The surface that the binder covers on archaeal large ribosomal subunit protein eL30 takes in the N-terminal helix, a later, partly hydrophobic helix and the proline-bearing loop that follows it.

Target sequence: MNINKAIRVAIDTGKVYMGSEETLNALINRKIKLAIVADNCLADKKADLKKFANLNKIHIFEFKGTSMELGAICGRPHVVAMLGIVESGDSDIFELGRRKE

Starting minibinder, 93 residues: PTRPMSDAEFDEFKRRHAEYLRERFPPDVLLSDDPSEYTEEQREAFREVRRRVLRDLGFDLDNVTVRRDGDRLIETLRKRDGDGEEVTIGEVD

Structure prediction before any mutation:
């Protein structure tokens, strides 16, 4: 899977929250099916993400790259530390949350 | 017809974008991803960095196409030396 392409297609054709504040708010309100977090996300925000994702049984995918790179993937001029995926659209993005027992 | 950036184009975009951001901003600004915390001057500087990256990749910034897709605005650009193919860059504000 090309993770960068999957994220871009999900943004273009699906429904995605971008940024830590929007993502955490959407997660608390049970709107998110998958969370994505950049490698350099601030520790207190990542801790909140883990807490609410565990409570809501939402998978967290740890993106191997910085918030600068994730921002570029999102087509934003600024950095993006978190994404909250609601709808995959034409992407296969939800395969990032798939886990074999 | 519209296409996304190729893998090679996007890898170079990411590399230059990160390089130019580090040159332009102190690290603490680059850790915040809440747009409400930026000044308008910082927002314009972010946009300028992005434009500079796209220009250095050979995109024609004088003939930008912006289309509406629901509540979103989608930016497409053409390569200066391309055959007229539009490349989807991303959502704009």
């Amino acid at each position: 899977m090309n993770i960068n392409k999957a994220i871009r297609v999900a943004i273009d054709t699906g429904k995605v929250y971008m940024g830590s504040e929007e993502t955490l708010n959407a997660l608390i309100n049970r709107k998110i099916k998958l969370a994505i977090v950049a490698d350099n996300c601030l520790a207190d925000k990542k801790a909140d993400l883990k807490k609410f994702a565990n409570l809501n049984k939402i998978h967290i995918f740890e993106f191997k790259g910085t918030s600068m790179e994730l921002g570029a993937i999102c087509g934003r001029p600024h950095v993006v530390a978190m994404l909250g995926i609601v709808e995959s659209g034409d992407s296969d993005i939800f395969e990032l949350g798939r886990r074999k027992e | 017809p519209t296409r996304p950036m190729s893998d090679a184009e996007f890898d170079e975009f990411k590399r230059r974008h990160a390089e130019y951001l580090r040159e332009r901003f102190p690290p603490d600004v680059l850790l915040s991803d809440d747009p409400s915390e930026y000044t308008e001057e910082q927002r314009e500087a972010f946009r300028e960095v992005r434009r500079r990256v796209l220009r250095d990749l050979g995109f024609d910034l004088d003939n930008v196409t912006v289309r509406r897709d629901g509540d979103r605005l989608i930016e497409t650009l053409r390569k200066r030396d391309g055959d007229g193919e539009e490349v989807t860059i991303g959502e704009v504000d």

The binder's first helix lies along target M68, E69, A72 and I73, and its third helix meets target P77 and H78. All structures and outcomes here are a model's predictions, plausible but unverified by measurement. Each candidate is made from the incumbent, the best design so far.

## Candidate 1: F10L

Binder F10, in the first helix, rests on target A72 and I73. With F10L, the binder likely ranks below the incumbent. No reliable pose emerges; leucine may fill this hydrophobic patch less fully in the starting design.

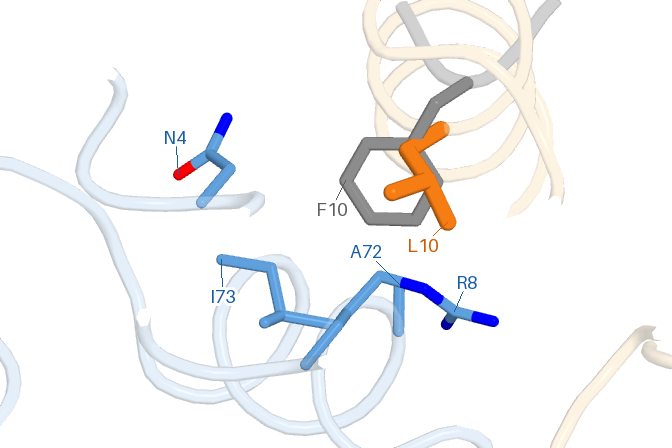
F10L overlaid on the incumbent's pose near target A72 and I73, with the old side chain gray, the new orange and target residues blue. Only one of the repeated predictions is pictured each time, with dashes for its possible hydrogen bonds; a bond that most other predictions lack is treated as absent in the text.

## Candidate 2: L21R/F46N/R72K

Binder L21 touches target M68, binder F46 covers target P77 and H78, and binder R72 hydrogen-bonds to the target backbone at I11 and D12. In this variant, predicted binding is far weaker than in the incumbent. Its placement is uncertain, but losing hydrophobic side chains is a plausible cause.

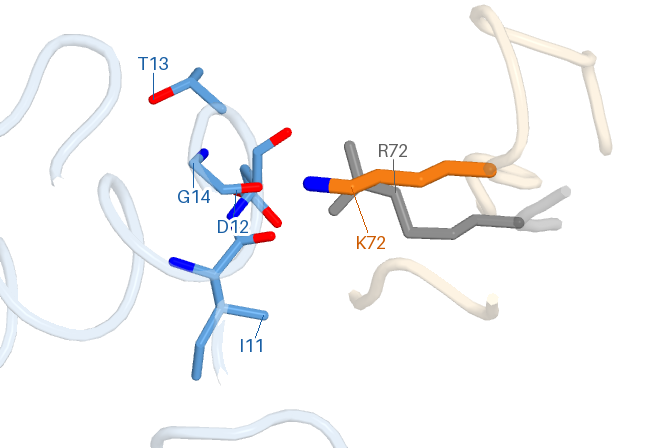
R72K overlaid on the incumbent's pose near target I11 and D12.

## Candidate 3: H17L/L30W/D33Q

Binder H17 hydrogen-bonds to the backbone of target P77, binder L30 grazes target V79, and binder loop residue D33 hydrogen-bonds to target S20 and A81. These replacements may render the binder far less potent, according to the model. No dependable pose results. Disrupted hydrogen bonding or tryptophan's bulk could be responsible.

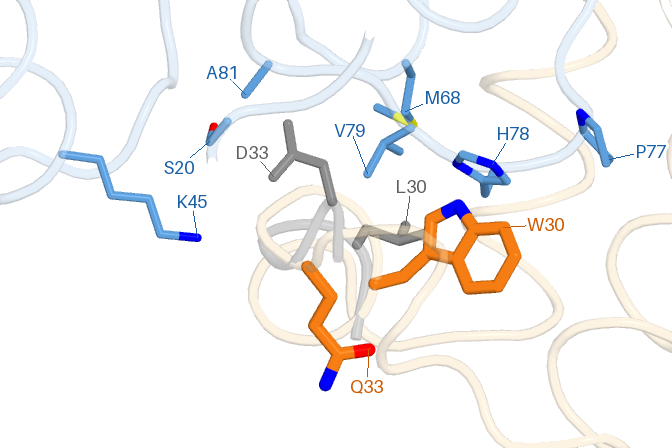
D33Q and L30W overlaid on the incumbent's pose near target S20, V79 and A81.

## Candidate 4: P4E/T39S/F46Y

Binder P4 and T39 make no lasting target contact, whereas F46 presses on target P77 and H78. The binder bearing these replacements is expected to stick far worse than the incumbent. It cannot be placed reliably. Suspicion falls on tyrosine's added hydroxyl, the only change at a contact, though it is not tested alone.

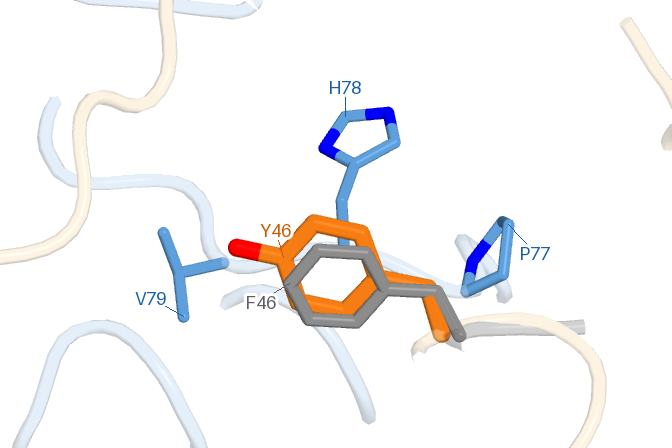
F46Y beside target P77, H78 and V79.

## Candidate 5: K14R/S32Y/E91I

Binder K14 forms a salt bridge with target E69, while binder S32 and E91 skim target V79 and G75, respectively. The prediction is essentially no change, so the incumbent stays. Binder Y32 gains packing on target L42, but the salt bridge goes, and binder R72 stops packing on target D12. Gains and losses may cancel.

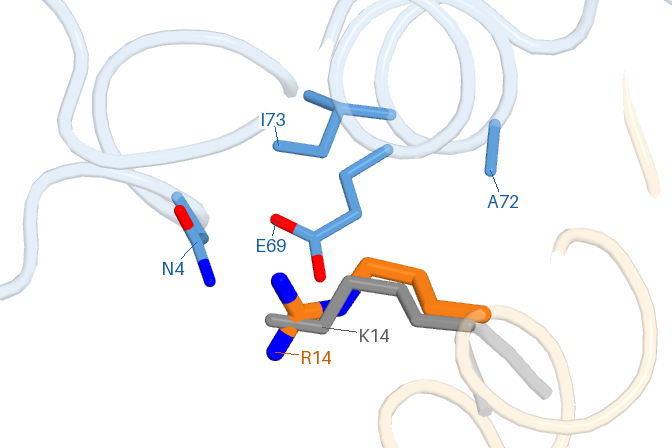
K14R beside target N4, E69, A72 and I73.

## Candidate 6: K14R/R22K/F46N

Binder K14 pairs with target E69, while binder R22 and F46 lie against target M68 and P77, respectively. With these replacements, the binder likely ranks far below the incumbent. Its pose is unresolved. K14R was tolerated in candidate 5, so the loss of the F46 ring, shared with candidate 2, is a likelier cause.

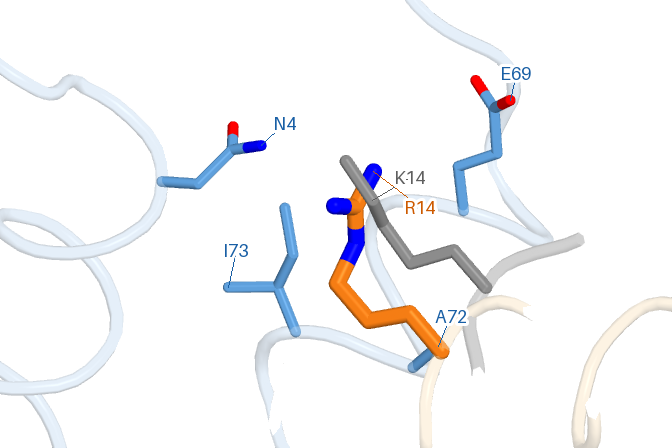
K14R near target E69 and I73.

## Candidate 7: K14A/D56E/R72D

Binder K14 and R72 engage target E69 and D12, respectively; binder D56 has no stable partner. Modelled binding in this variant is far weaker than in the incumbent. No trustworthy pose appears, but removing positive charges near acidic target residues, and adding a negative one, is probably unfavorable.

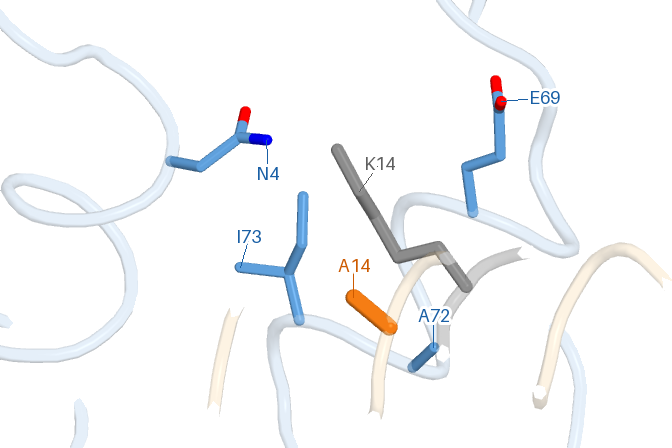
K14A beside target E69, A72 and I73.

## Candidate 8: D69K/R72Y/E91I

In the binder's strands, D69 grazes target D12, R72 bonds to the backbone of target I11 and D12, and E91 skims target M18, G75 and R76. The model suggests these replacements render the binder more potent, and all are carried forward. Binder K69 hydrogen-bonds to the backbone of target D12, and binder I91 meets target I11, although Y72 gives up the arginine's bonds. Better charge matching and hydrophobic contact may both contribute.

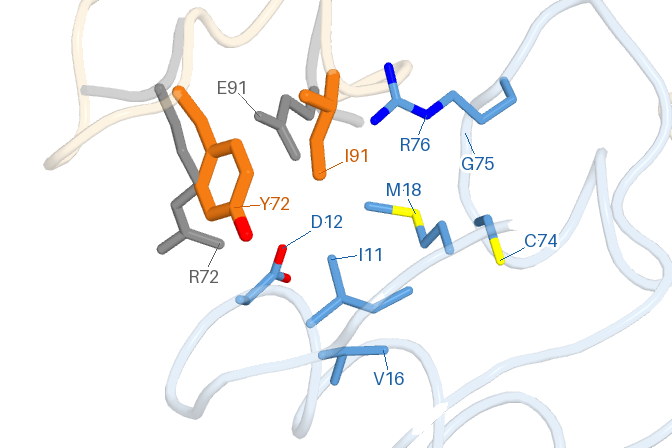
R72Y and E91I among target I11, D12, V16 and G75.

## Candidate 9: G90N

Binder G90, in the fourth strand, only brushes target R8 and G75. The binder bearing G90N is predicted to stick far better and becomes the incumbent. N90 makes a backbone hydrogen bond to target R8, and binder D7 gains a hydrogen bond to target N2, while some contacts lapse, including binder D93's salt bridge with target R76. Replacing flexible glycine may steady the strand against the target's N-terminal helix.

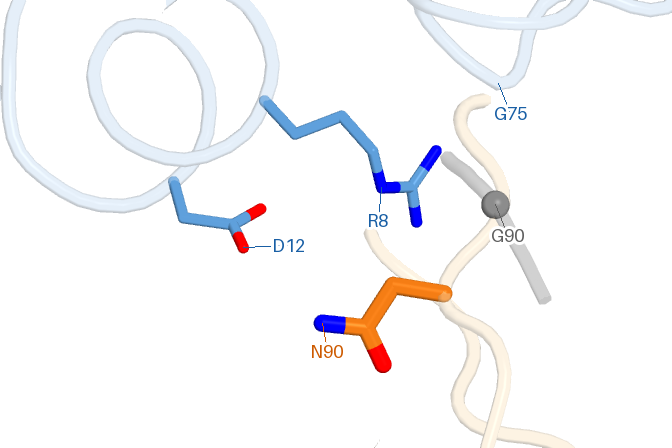
G90N beside target R8, D12 and G75.

## Candidate 10: L31F/K69D/I89L

Binder L31 touches target L42, binder K69 now engages target D12, T13 and G14, and binder I89 grazes target R8. The computed result is a large regression from the incumbent. The binder adopts a different pose, its D69 forming a salt bridge with target K51. Repulsion between that aspartate and target D12 may disfavor the earlier arrangement.

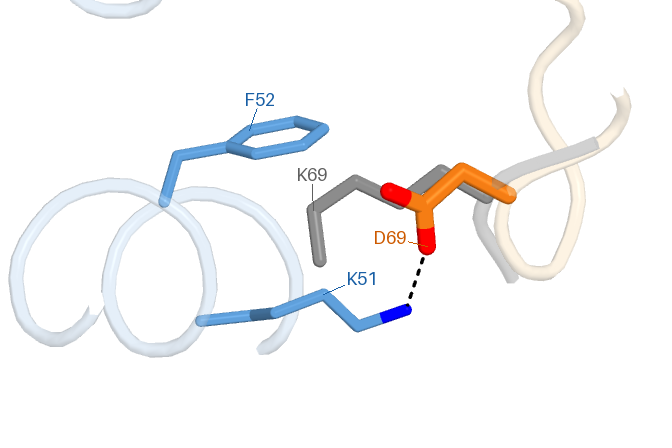
K69D near target K51 and F52, with the incumbent overlaid on the candidate's pose.

## Candidate 11: I91S

Binder I91 now makes only glancing contact with target G75. With I91S, the binder likely ranks far below the incumbent, and no reliable pose remains. So slight a contact does not explain the loss.

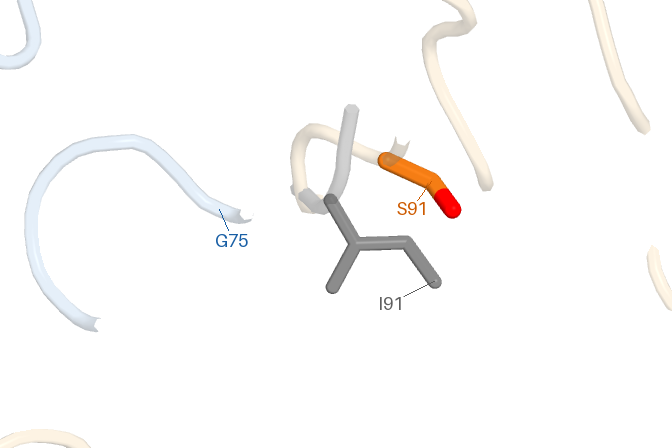
I91S beside target G75.

## Candidate 12: D34S/F46N/Y72H

Binder D34 sits against the like-charged target E21, binder F46 covers target P77 and H78, and binder Y72 now rests on target M18. Predicted binding in this variant is far weaker than in the incumbent. The pose is uncertain; lost aromatic packing may outweigh any relief of repulsion.

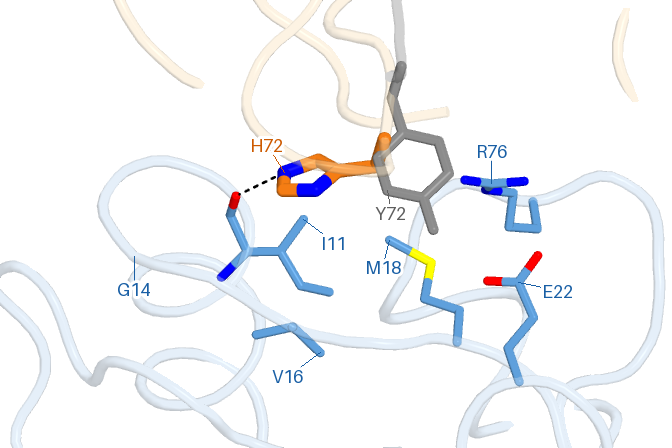
Y72H among target V16, M18 and R76.

## Candidate 13: Y72D

Here only binder Y72, lying on target M18, is replaced. Y72D is expected to render the binder far less potent than the incumbent. The model finds no firm placement. Aspartate probably sacrifices the ring's packing while bringing negative charge near target D12 and E22.

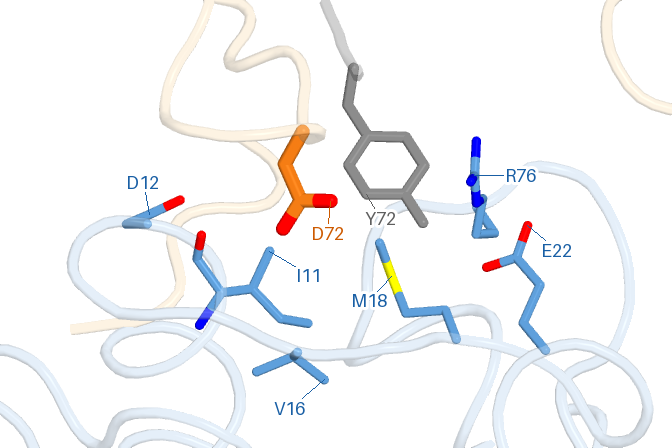
Y72D overlaid on the incumbent's pose near target D12, M18 and E22.

## Candidate 14: F10L/K14A/I89L

Binder F10 now touches target R8 and I73, binder K14 pairs with target E69, and binder I89 brushes target R8. The binder bearing these replacements is predicted to stick better and becomes the incumbent. Its L10 meets target N4 and R8, its A14 fits against target E69 and I73, and its D7 gains a hydrogen bond to the backbone of target N4. Binder L89 makes no lasting contact.

Smaller side chains may let the first helix settle closer to the target's N-terminus. F10L and K14A both appeared in earlier setbacks, so their effect seems to depend on the surrounding sequence.

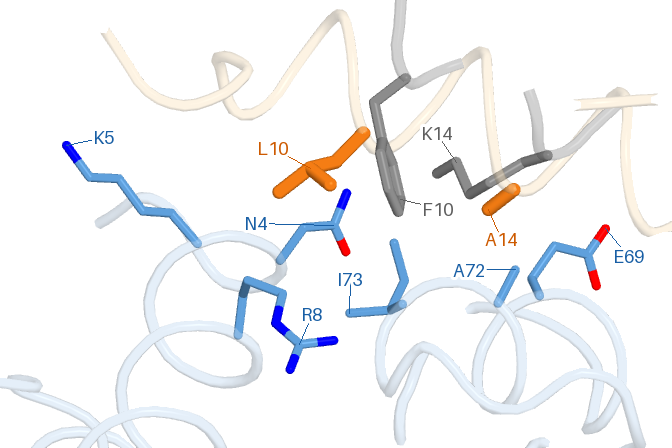
F10L and K14A among target N4, R8, E69 and I73.

## Candidate 15: D33E

Binder D33 nestles among target G19, S20, V79, V80 and A81. The prediction for D33E is a large regression from the incumbent. Glutamate keeps the hydrogen bonds to target S20 and A81 but loses packing on target V80, and binder L30 no longer rests on target V79. The site probably suits a shorter side chain, consistent with the candidate containing D33Q.

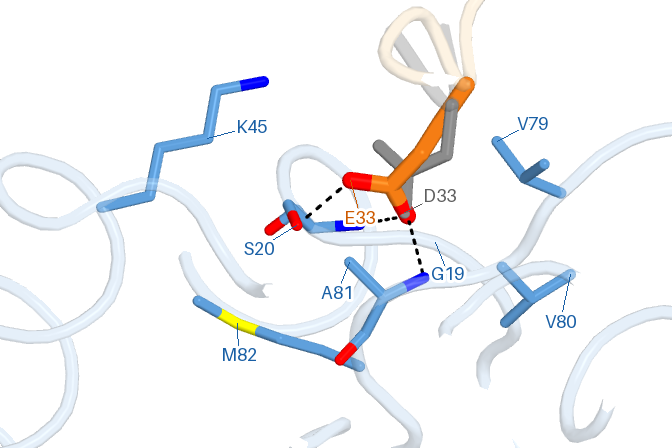
D33E among target S20, V79, V80 and A81.

## Candidate 16: R50W

Binder R50, in the third helix, hydrogen-bonds to the backbone of target G75 and touches target P77. With R50W, the binder likely ranks far below the incumbent. Tryptophan lies against target G75, R76 and P77 without that bond, and binder D7 loses its bonds to target N4 and K5. The bulky ring may nudge the binder out of position.

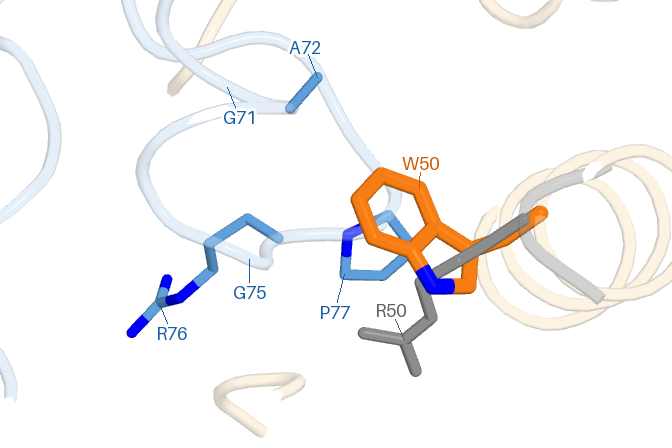
R50W beside target G75, R76 and P77.

## What the target asks of a binder

The best design is candidate 14, which carries F10L/K14A/D69K/R72Y/I89L/G90N/E91I. It has a confidently modelled interface and is predicted to bind far better than the start.

Final sequence: PTRPMSDAELDEFARRHAEYLRERFPPDVLLSDDPSEYTEEQREAFREVRRRVLRDLGFDLDNVTVRRKGDYLIETLRKRDGDGEEVTLNIVD

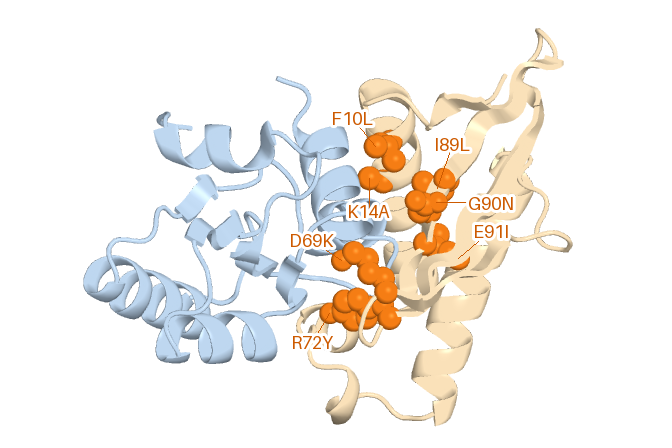
The final complex, with the target pale blue, the binder pale orange and side chains that differ from the start as orange spheres.

The predictions favor a short aspartate at binder position 33 against target S20 and A81, phenylalanine at 46 over target P77 and H78, and arginine at 50 reaching the backbone of target G75. In the binder's strands, they favor lysine at 69 near target D12, tyrosine at 72 on target M18, asparagine at 90 bonding to target R8 and D12, and isoleucine at 91. With those in place, the binder's first helix accommodates the smaller L10 and A14, while its L21 and R22 cover target M68.

Single replacements support the choices at binder positions 33, 50, 72, 90 and 91; the other preferences rest on combined changes. The predictions argue against acidic side chains at 69 or 72, longer ones at 33, polar groups at 46, tryptophan at 50 and serine at 91.